# Reading a nanobody's interface with a bacterial acylphosphatase

Our starting design is a nanobody of 113 residues, modelled against a helix and a neighbouring strand of its target, a bacterial acylphosphatase.

The target sequence is: MPIARFHIEGRVQGVGFRAATRAAAMRIGLVGYAMNRADGSVEVLACGSEAALAELHDWLTIGPALAQVDRVCVSEAPDAVVSNANFEIHRGRDS

The starting design is: QVQLQESGGGLVQPGGSLRLSCAASGTTISGKWMGWYRQAPGKERELVASILSSSFILYAESVEGRFTISRDNVKNTLYLQMNSLKPEDTAMYYCRDRNSNSWGQGTQVTVSS

Predicted complex (target, then binder):
């Protein structure tokens, strides 16, 4: 199964982006994670069919109602480690 | 500034073939998620084929087995080889760079006897 990494820029933190992405990914049938980055962007890693990844990409260009997505960059991530069971929200290492 | 220029459209009989080209400038297409879309009169624009890499290619069900997307990174050009053309393939065909959300101006394909 292909693995892709998405880098989402814009007003995308603090607007429910990661939770909405998880909901979309689970509806589409993708596993992986969504994570806030220190620079204000969101990282999404997803594993699934090419069709499912394209559907997620189209959704990510819009995002949830409160988000303003300026850009979505995508790359292959063939060496990434992905949970086979779930789509997670990653919070970083601190609490 | 990203610019995409399609060419290769034209009038062709059913069962014929065409090869579309999309020349890119202002970006390199290597490593980018590129695609071909089409829009028939009175219809919404739809995905025809997309390519991120040689092992990451998607085709619309209606064209699978008949169309082949490819790119030449040296010429910075995306291609769509269209075989076994049908009247339902008649549309304006657009090149897209998903990474920059850039579109070309389109090239017309008309399949008619």
């Amino acid at each position: 199964m292909p693995i892709a990494r998405f880098h989402i820029e814009g007003r995308v933190q603090g607007v429910g982006f990661r939770a909405a992405t998880r909901a979309a990914a689970m509806r589409i049938g993708l596993v992986g994670y969504a994570m806030n980055r220190a620079d204000g962007s969101v990282e999404v890693l997803a594993c699934g069919s090419e069709a499912a990844l394209a559907e997620l990409h189209d959704w990510l260009t819009i995002g949830p109602a409160l988000a303003q997505v300026d850009r979505v960059c995508v790359s292959e991530a063939p060496d990434a480690v992905v949970s086979n069971a779930n789509f997670e929200i990653h919070r970083g290492r601190d609490s | 500034q990203v610019q995409l220029q399609e060419s290769g459209g034209g009038l062709v009989q059913p069962g014929g073939s065409l090869r579309l080209s999309c020349a890119a400038s202002g970006t390199t297409i290597s490593g980018k998620w590129m695609g071909w879309y089409r829009q028939a009169p009175g219809k919404e624009r739809e995905l025809v084929a997309s390519i991120l890499s040689s092992s990451f290619i998607l085709y619309a069900e209606s064209v699978e087995g008949r169309f082949t997307i490819s790119r030449d990174n040296v010429k910075n050009t995306l291609y769509l080889q269209m075989n076994s053309l049908k009247p339902e393939d008649t549309a304006m065909y657009y090149c897209r760079d998903r990474n920059s959300n850039s579109w070309g101006q389109g090239t017309q394909v008309t399949v008619s006897s």

Residues are numbered sequentially along each chain, without an antibody numbering scheme. All structures, and the effects of every edit, are inferred by computation rather than measured.

How does the binder sit? In CDR1, its Trp33 lies across the target's helix residues Leu53, Ala54 and His57 and reaches strand residue Val74. In CDR2, Leu52 rests against the target's Glu76, and Ser53 hydrogen-bonds to that same glutamate. The binder's Phe56 meets the target's Pro2, Glu50, Leu53 and Glu76, while its Leu58 covers the target's Glu50 and Ala51.

From CDR3, Arg98 leans on and hydrogen-bonds to the target's His57 and forms a salt bridge with the target's Asp58. The binder's Asn99 hydrogen-bonds to the backbone of the target's Val74.

Each variant is compared with the parent sequence, meaning the best design up to that point.

## 1. L58Q

Is predicted binding enhanced by the L58Q variant? Yes, it is enhanced.

The binder's Leu58 touches Glu50 and Ala51 on the target helix. Glutamine keeps only Ala51, and the binder's Phe56 also loses touch with the target's Glu76, so the contacts do not explain the gain. Perhaps a polar amide is more comfortable than leucine near a charged glutamate. L58Q joins the parent sequence.

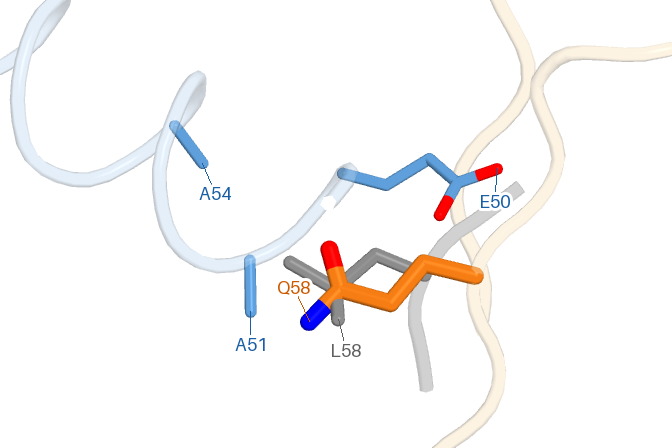
L58Q beside the target's Glu50, Ala51 and Ala54, with the old side chain gray, the new one orange and target residues blue. Throughout, dashed lines are the polar contacts of just the one model drawn; the text follows the consensus of the predictions, so the two can differ.

## 2. R98F

Is modelled binding worse or better with R98F? Far worse.

In the parent sequence, the binder's Arg98 rests on the target's Ala54, hydrogen-bonds to His57 and pairs with Asp58. With phenylalanine, no reliable pose emerges. Its ring can supply neither polar interaction, which probably accounts for the loss, and arginine stays.

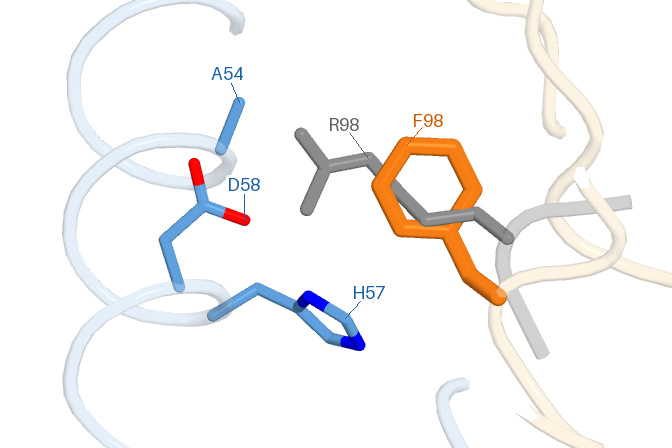
R98F with the target's Ala54, His57 and Asp58.

## 3. L52F

If the L52F variant were built, would we expect it to beat the parent sequence? Probably not; it is predicted to fall far short.

The binder's Leu52 lies against Glu76 on the target strand, whereas the phenylalanine variant cannot be placed with confidence. Both side chains are hydrophobic, so shape is the likelier problem: a broad, rigid ring may not settle against this strand.

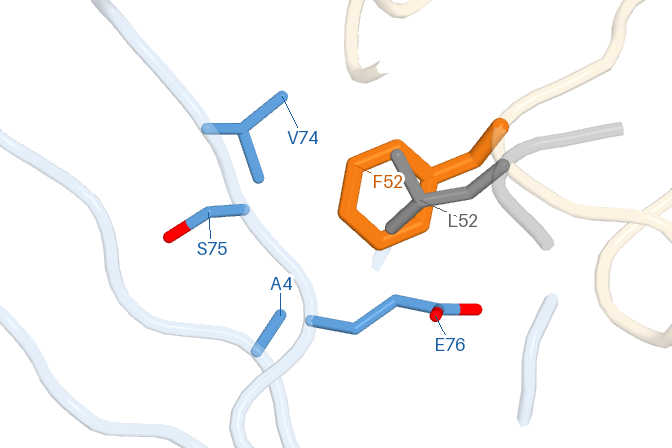
L52F with the target's Ala4, Val74, Ser75 and Glu76.

## 4. I57D

Does computed binding rise after I57D? No, it falls.

The binder's Ile57, in CDR2, only grazes the target's Glu50, yet with aspartate the pose becomes uncertain. So faint a contact explains little. The new negative charge might be unwelcome near this acidic surface, or it might disturb the binder's own loop.

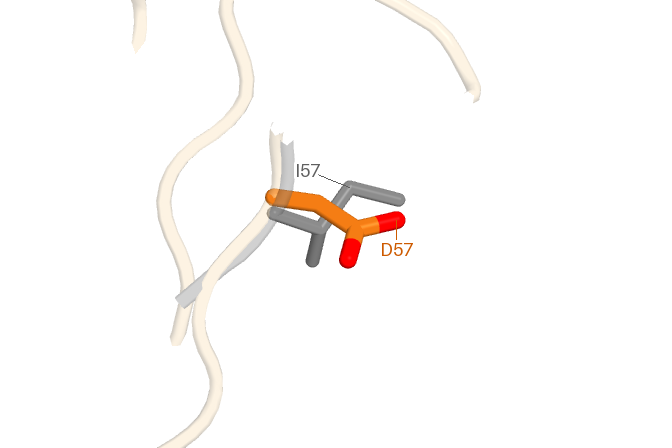
I57D, with no target residue near enough to be drawn.

## 5. S53L

How does S53L look for binding? Very poor; predicted binding deteriorates sharply.

The hydroxyl of the binder's Ser53 hydrogen-bonds to the target's Glu76, and the leucine variant has no dependable pose. Leucine lacks that hydroxyl and would bring nonpolar bulk up to a carboxylate, so we can infer that a small hydrogen-bond donor is the better match.

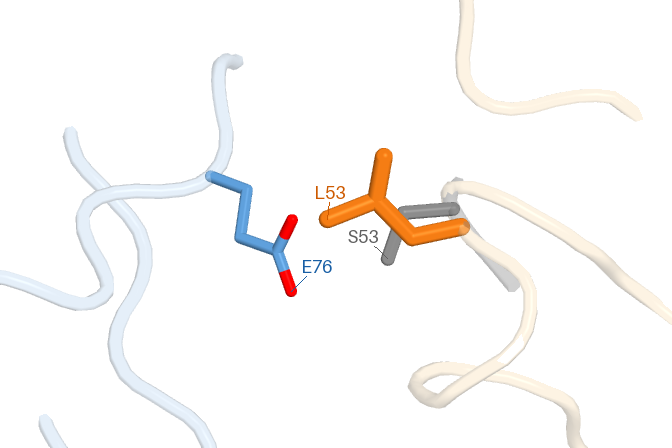
S53L laid onto the parent sequence's pose, with the target's Glu76.

## 6. G31V

Suppose we are considering ordering G31V: should we expect better or worse binding than from the parent sequence? Much worse; predicted binding drops steeply.

The binder's Gly31, in CDR1, just brushes the target's Val74. Valine could in principle add hydrophobic contact, but no convincing complex appears. Glycine allows backbone angles that other residues resist, and the loop may depend on that freedom.

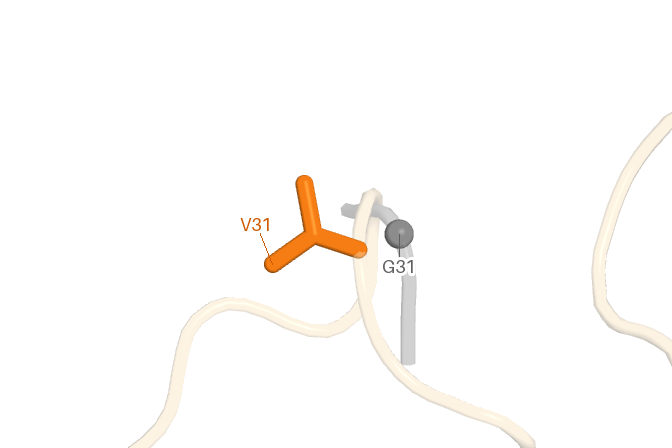
G31V laid onto the parent sequence's pose, with no target residue close enough to show.

## 7. R98Y

Does the R98Y variant enhance modelled binding? No, it is greatly diminished.

Tyrosine has a hydroxyl that might replace arginine's hydrogen bond to the target's His57. It has no positive charge for the target's Asp58, however, and the binder's placement is left unresolved. A polar tip on a ring appears insufficient.

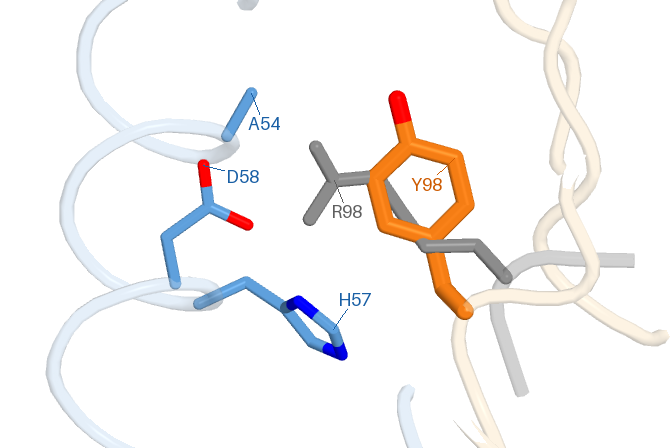
R98Y beside Ala54, His57 and Asp58 of the target.

## 8. R98K

Is predicted binding worse or better with R98K? Worse, by a wide margin.

Lysine preserves the positive charge, yet it too yields no trustworthy pose. Arginine reaches farther, and its flat guanidinium group donates hydrogen bonds in several directions. That geometry may be what lets it engage the target's His57 and Asp58 together.

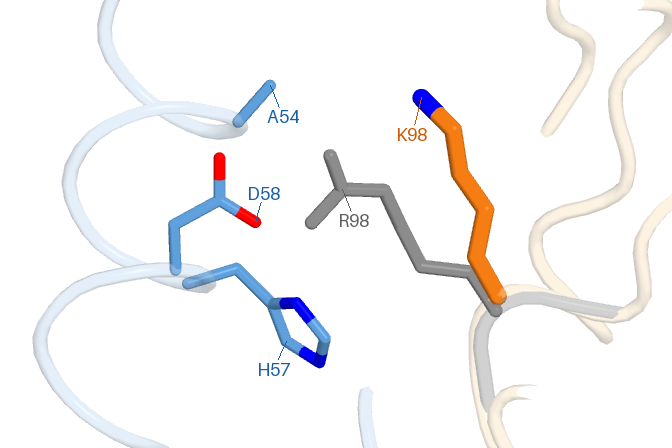
R98K laid onto the parent sequence's pose, with the target's Ala54, His57 and Asp58.

## 9. F56Y

Assuming F56Y were made, would it outdo the parent sequence? Probably not; the prediction puts it far behind.

The binder's Phe56 nestles among the target's Pro2, Glu50 and Leu53. Tyrosine adds just a hydroxyl, but the complex is no longer modelled with confidence. The site may lack room for that oxygen, or bury it without a hydrogen-bond partner.

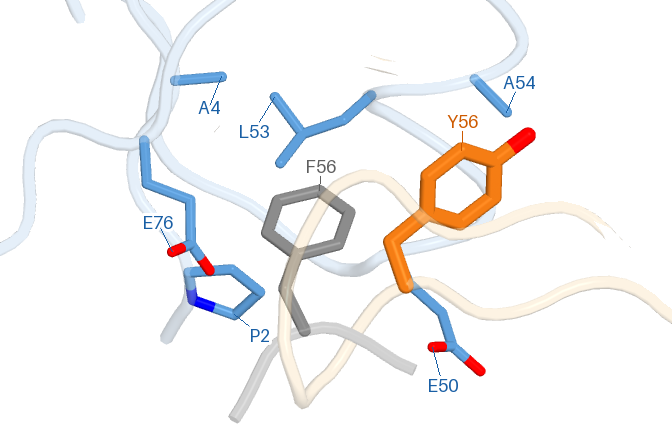
F56Y among the target's Pro2, Ala4, Glu50, Leu53, Ala54 and Glu76.

## 10. W33L

Does predicted binding rise after W33L? No, it falls a long way.

The binder's Trp33 spans helix and strand, touching the target's Leu53, Ala54, His57 and Val74. With leucine, no firm pose is found. Although still hydrophobic, it is probably too small to cover the patch that the broad indole covers.

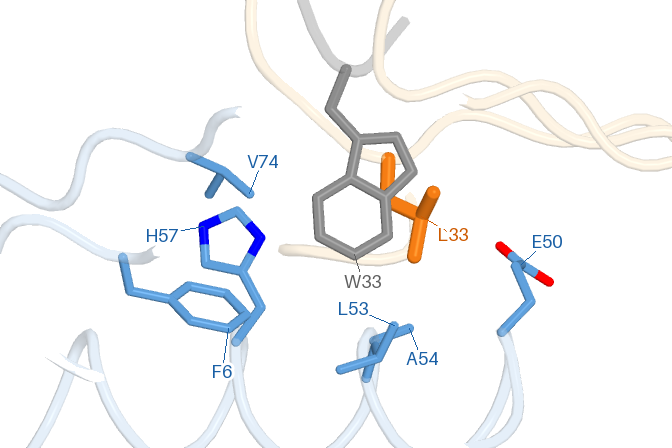
W33L with the target's Phe6, Glu50, Leu53, Ala54, His57 and Val74.

## 11. R98G

How does R98G look for binding? Poor; computed binding is much weaker.

Glycine removes the side chain that meets the target's Ala54, His57 and Asp58, and the binder has no settled position. Since clearing the space is no remedy, the earlier losses here probably reflect missing arginine interactions more than simple crowding.

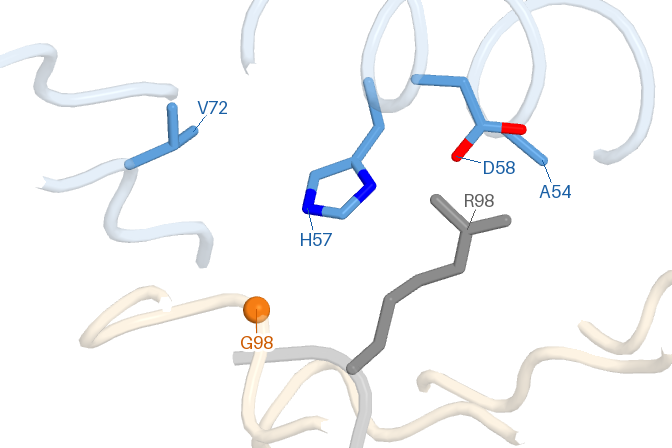
R98G with the target's Ala54, His57, Asp58 and Val72.

## 12. N99V

If we ordered N99V, would it be expected to bind better or worse than the parent sequence? Far worse.

In the current parent sequence, the binder's Asn99 only skims the target's Val72, Cys73 and Val74. Valine leaves the pose in doubt, a large effect for such light contacts. Recall, though, the starting design's hydrogen bond to the Val74 backbone: a polar amide may suit this strand better than a branched hydrocarbon.

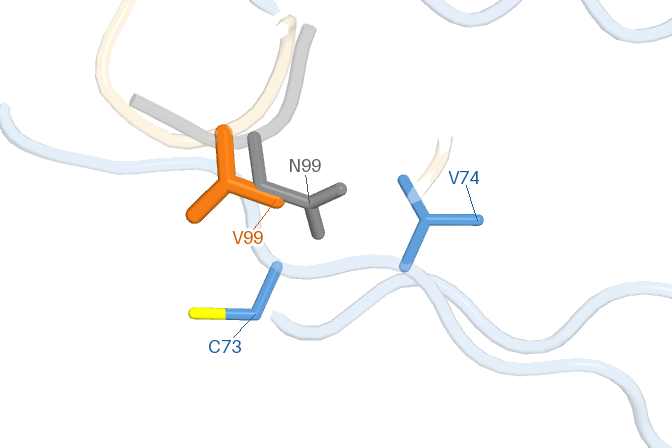
N99V laid onto the parent sequence's pose, with the target's Cys73 and Val74.

## 13. R98W

Is computed binding enhanced by R98W? No, it is severely diminished.

Tryptophan offers a large surface and one hydrogen-bond donor, but gives no credible pose. Neither feature seems to make up for arginine's charged, flexible reach to the target's His57 and Asp58.

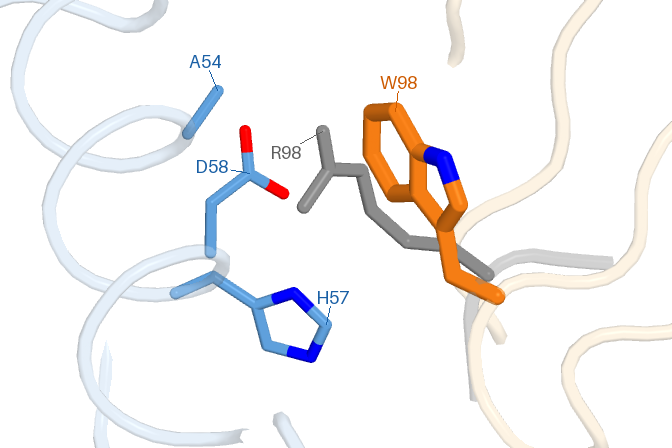
R98W laid onto the parent sequence's pose, beside the target's Ala54, His57 and Asp58.

## 14. R98E

Is binding predicted to be worse or better with R98E? Much worse.

The edit reverses the charge facing the target's Asp58, and the arrangement of the complex becomes unclear. Repulsion in place of a salt bridge is plausible, but neutral and positive replacements also fare badly, so losing arginine may be enough.

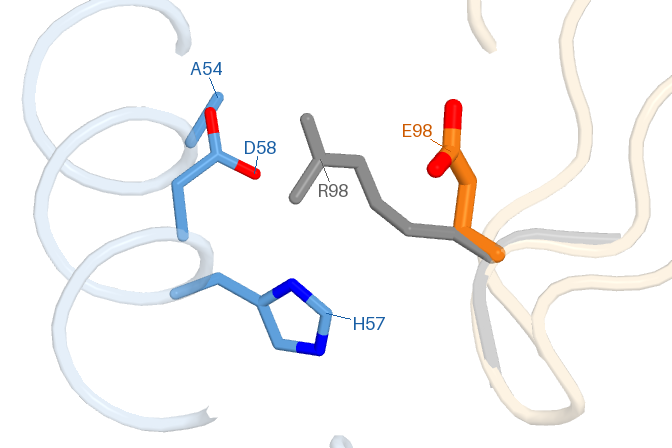
R98E laid onto the parent sequence's pose, near the target's Ala54, His57 and Asp58.

## 15. G31L

Were G31L built, would it beat the parent sequence? Probably not; it is expected to trail badly.

Glycine's faint contact with the target's Val74 again gives way to an uncertain pose. Leucine branches farther from the backbone than valine does, yet meets the same fate. This suggests that the position needs glycine's small size or flexibility.

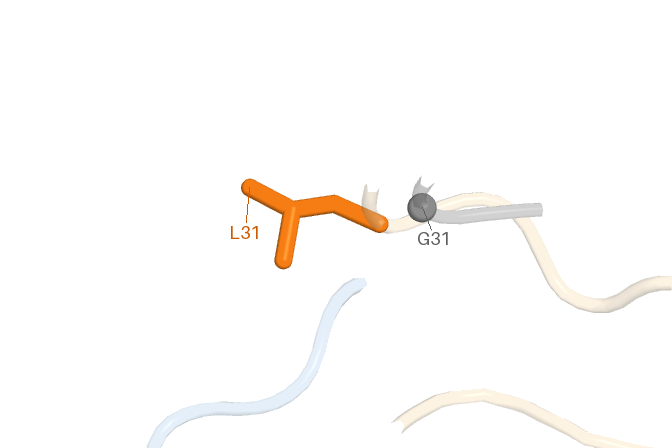
G31L, with no target residue within drawing distance.

## 16. L52N

Does modelled binding rise after L52N? No, it plunges.

Asparagine roughly resembles leucine in shape and could hydrogen-bond to the target's Glu76, against which leucine rests. Still, no reliable complex results. The position seems to need nonpolar packing, even beside a charged residue.

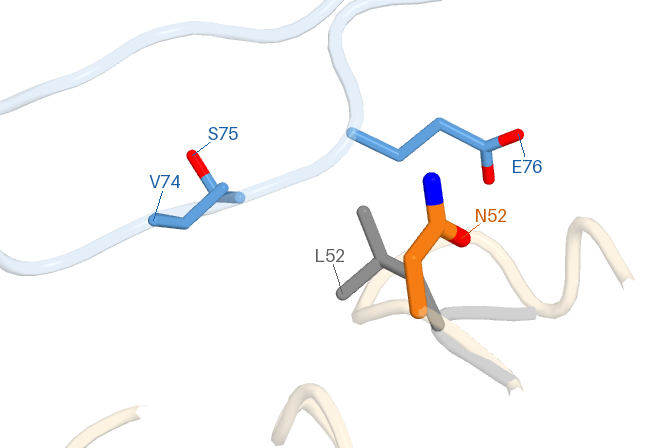
L52N laid onto the parent sequence's pose, with the target's Val74, Ser75 and Glu76.

## 17. F56Q

How does F56Q look for binding? Poor; the predicted loss is large.

Glutamine removes the ring that meets the target's Pro2, Glu50 and Leu53, and the binder cannot be placed securely. Taken with the tyrosine variant, this suggests a site that prefers a wholly nonpolar ring, despite the nearby glutamates.

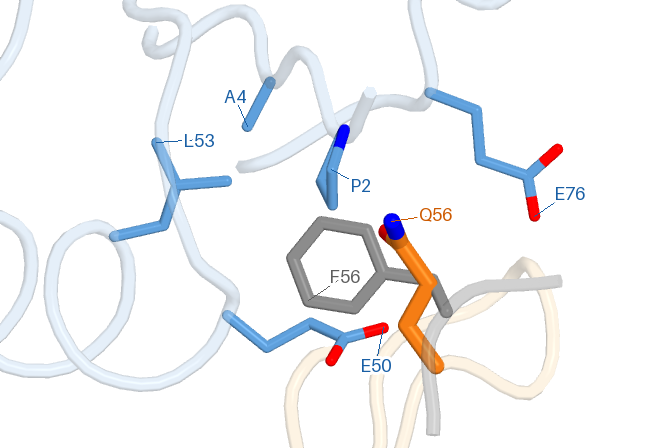
F56Q among the target's Pro2, Ala4, Glu50, Leu53 and Glu76.

## 18. L52M

Suppose L52M is up for ordering: should it bind better or worse than the parent sequence? Far better; predicted binding improves greatly.

Where leucine touches only the target's Glu76, methionine lies along Val74, Ser75 and Glu76. The binder's Phe56 also regains its contact with Glu76, and its Asn99 recovers the hydrogen bond to the Val74 backbone.

Why methionine, and not phenylalanine or asparagine? It is nonpolar, long and unbranched, so it can probably follow the strand as neither a rigid ring nor a short amide can. The parent sequence now carries L58Q/L52M.

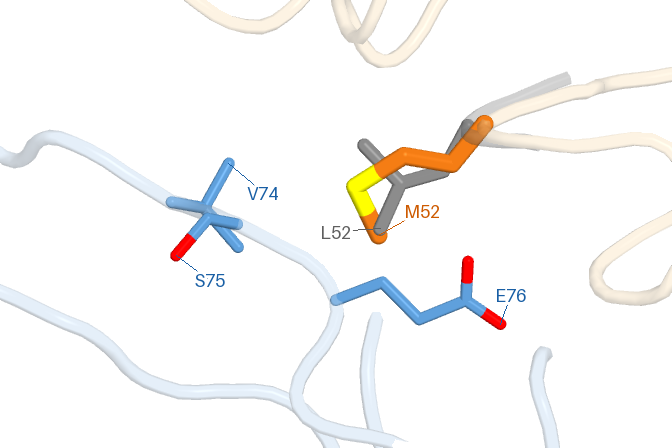
L52M with Val74, Ser75 and Glu76 of the target.

## 19. K32N

Is predicted binding enhanced by the K32N variant? Yes, it improves.

Neither lysine nor asparagine at this CDR1 position holds a lasting contact with the target, so the contacts offer no explanation. Lying between the binder's Gly31 and Trp33, asparagine might help shape the loop. The edit is kept.

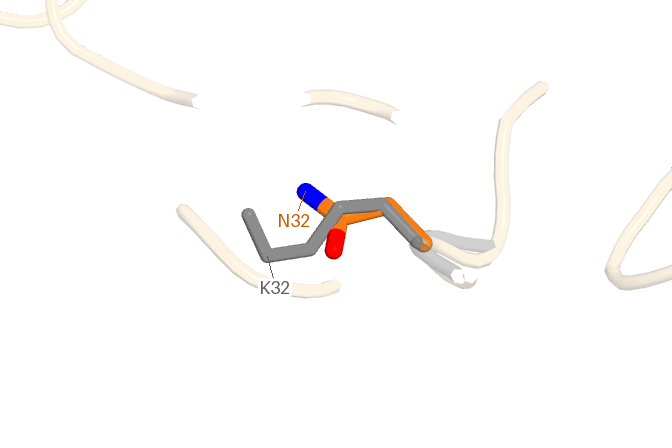
K32N, with no target residue close enough to appear.

## What does this target want?

The best design overall is K32N/L52M/L58Q. It is predicted to bind far better than the starting design, though its modelled interface is only moderately confident.

Its sequence is: QVQLQESGGGLVQPGGSLRLSCAASGTTISGNWMGWYRQAPGKERELVASIMSSSFIQYAESVEGRFTISRDNVKNTLYLQMNSLKPEDTAMYYCRDRNSNSWGQGTQVTVSS

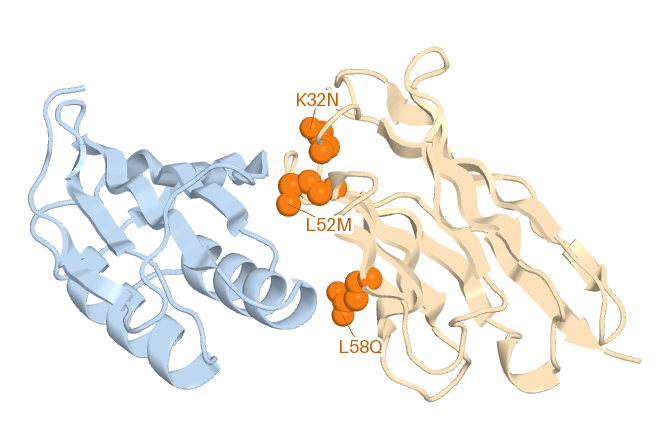
The whole final complex, with the target pale blue, the binder pale orange and the side chains that differ from the start as orange spheres.

The predictions favor a nonpolar core on the binder: broad Trp33 bridging the target's helix and strand, Phe56 against the target's Pro2, Glu50, Leu53 and Glu76, and flexible Met52 along the target's Val74 to Glu76.

Around that core, they favor specific polar partners. The binder's Arg98 engages the target's His57 and Asp58, and none of the replacements tried, even lysine, comes close. Ser53 supplies a small donor for the target's Glu76, and Asn99 bonds to the target's Val74 backbone. Gln58, which touches the target's Glu50 and Ala51 in the final design, and Asn32, off the interface, are preferred for less certain reasons.

On the binder, the predictions argue against shrinking Trp33, adding polarity at 56, or placing a rigid ring or short amide at 52. They also disfavor branched hydrophobic side chains at 31, 53 and 99, and aspartate at 57. Light contact with this target does not mean that a position is free to change.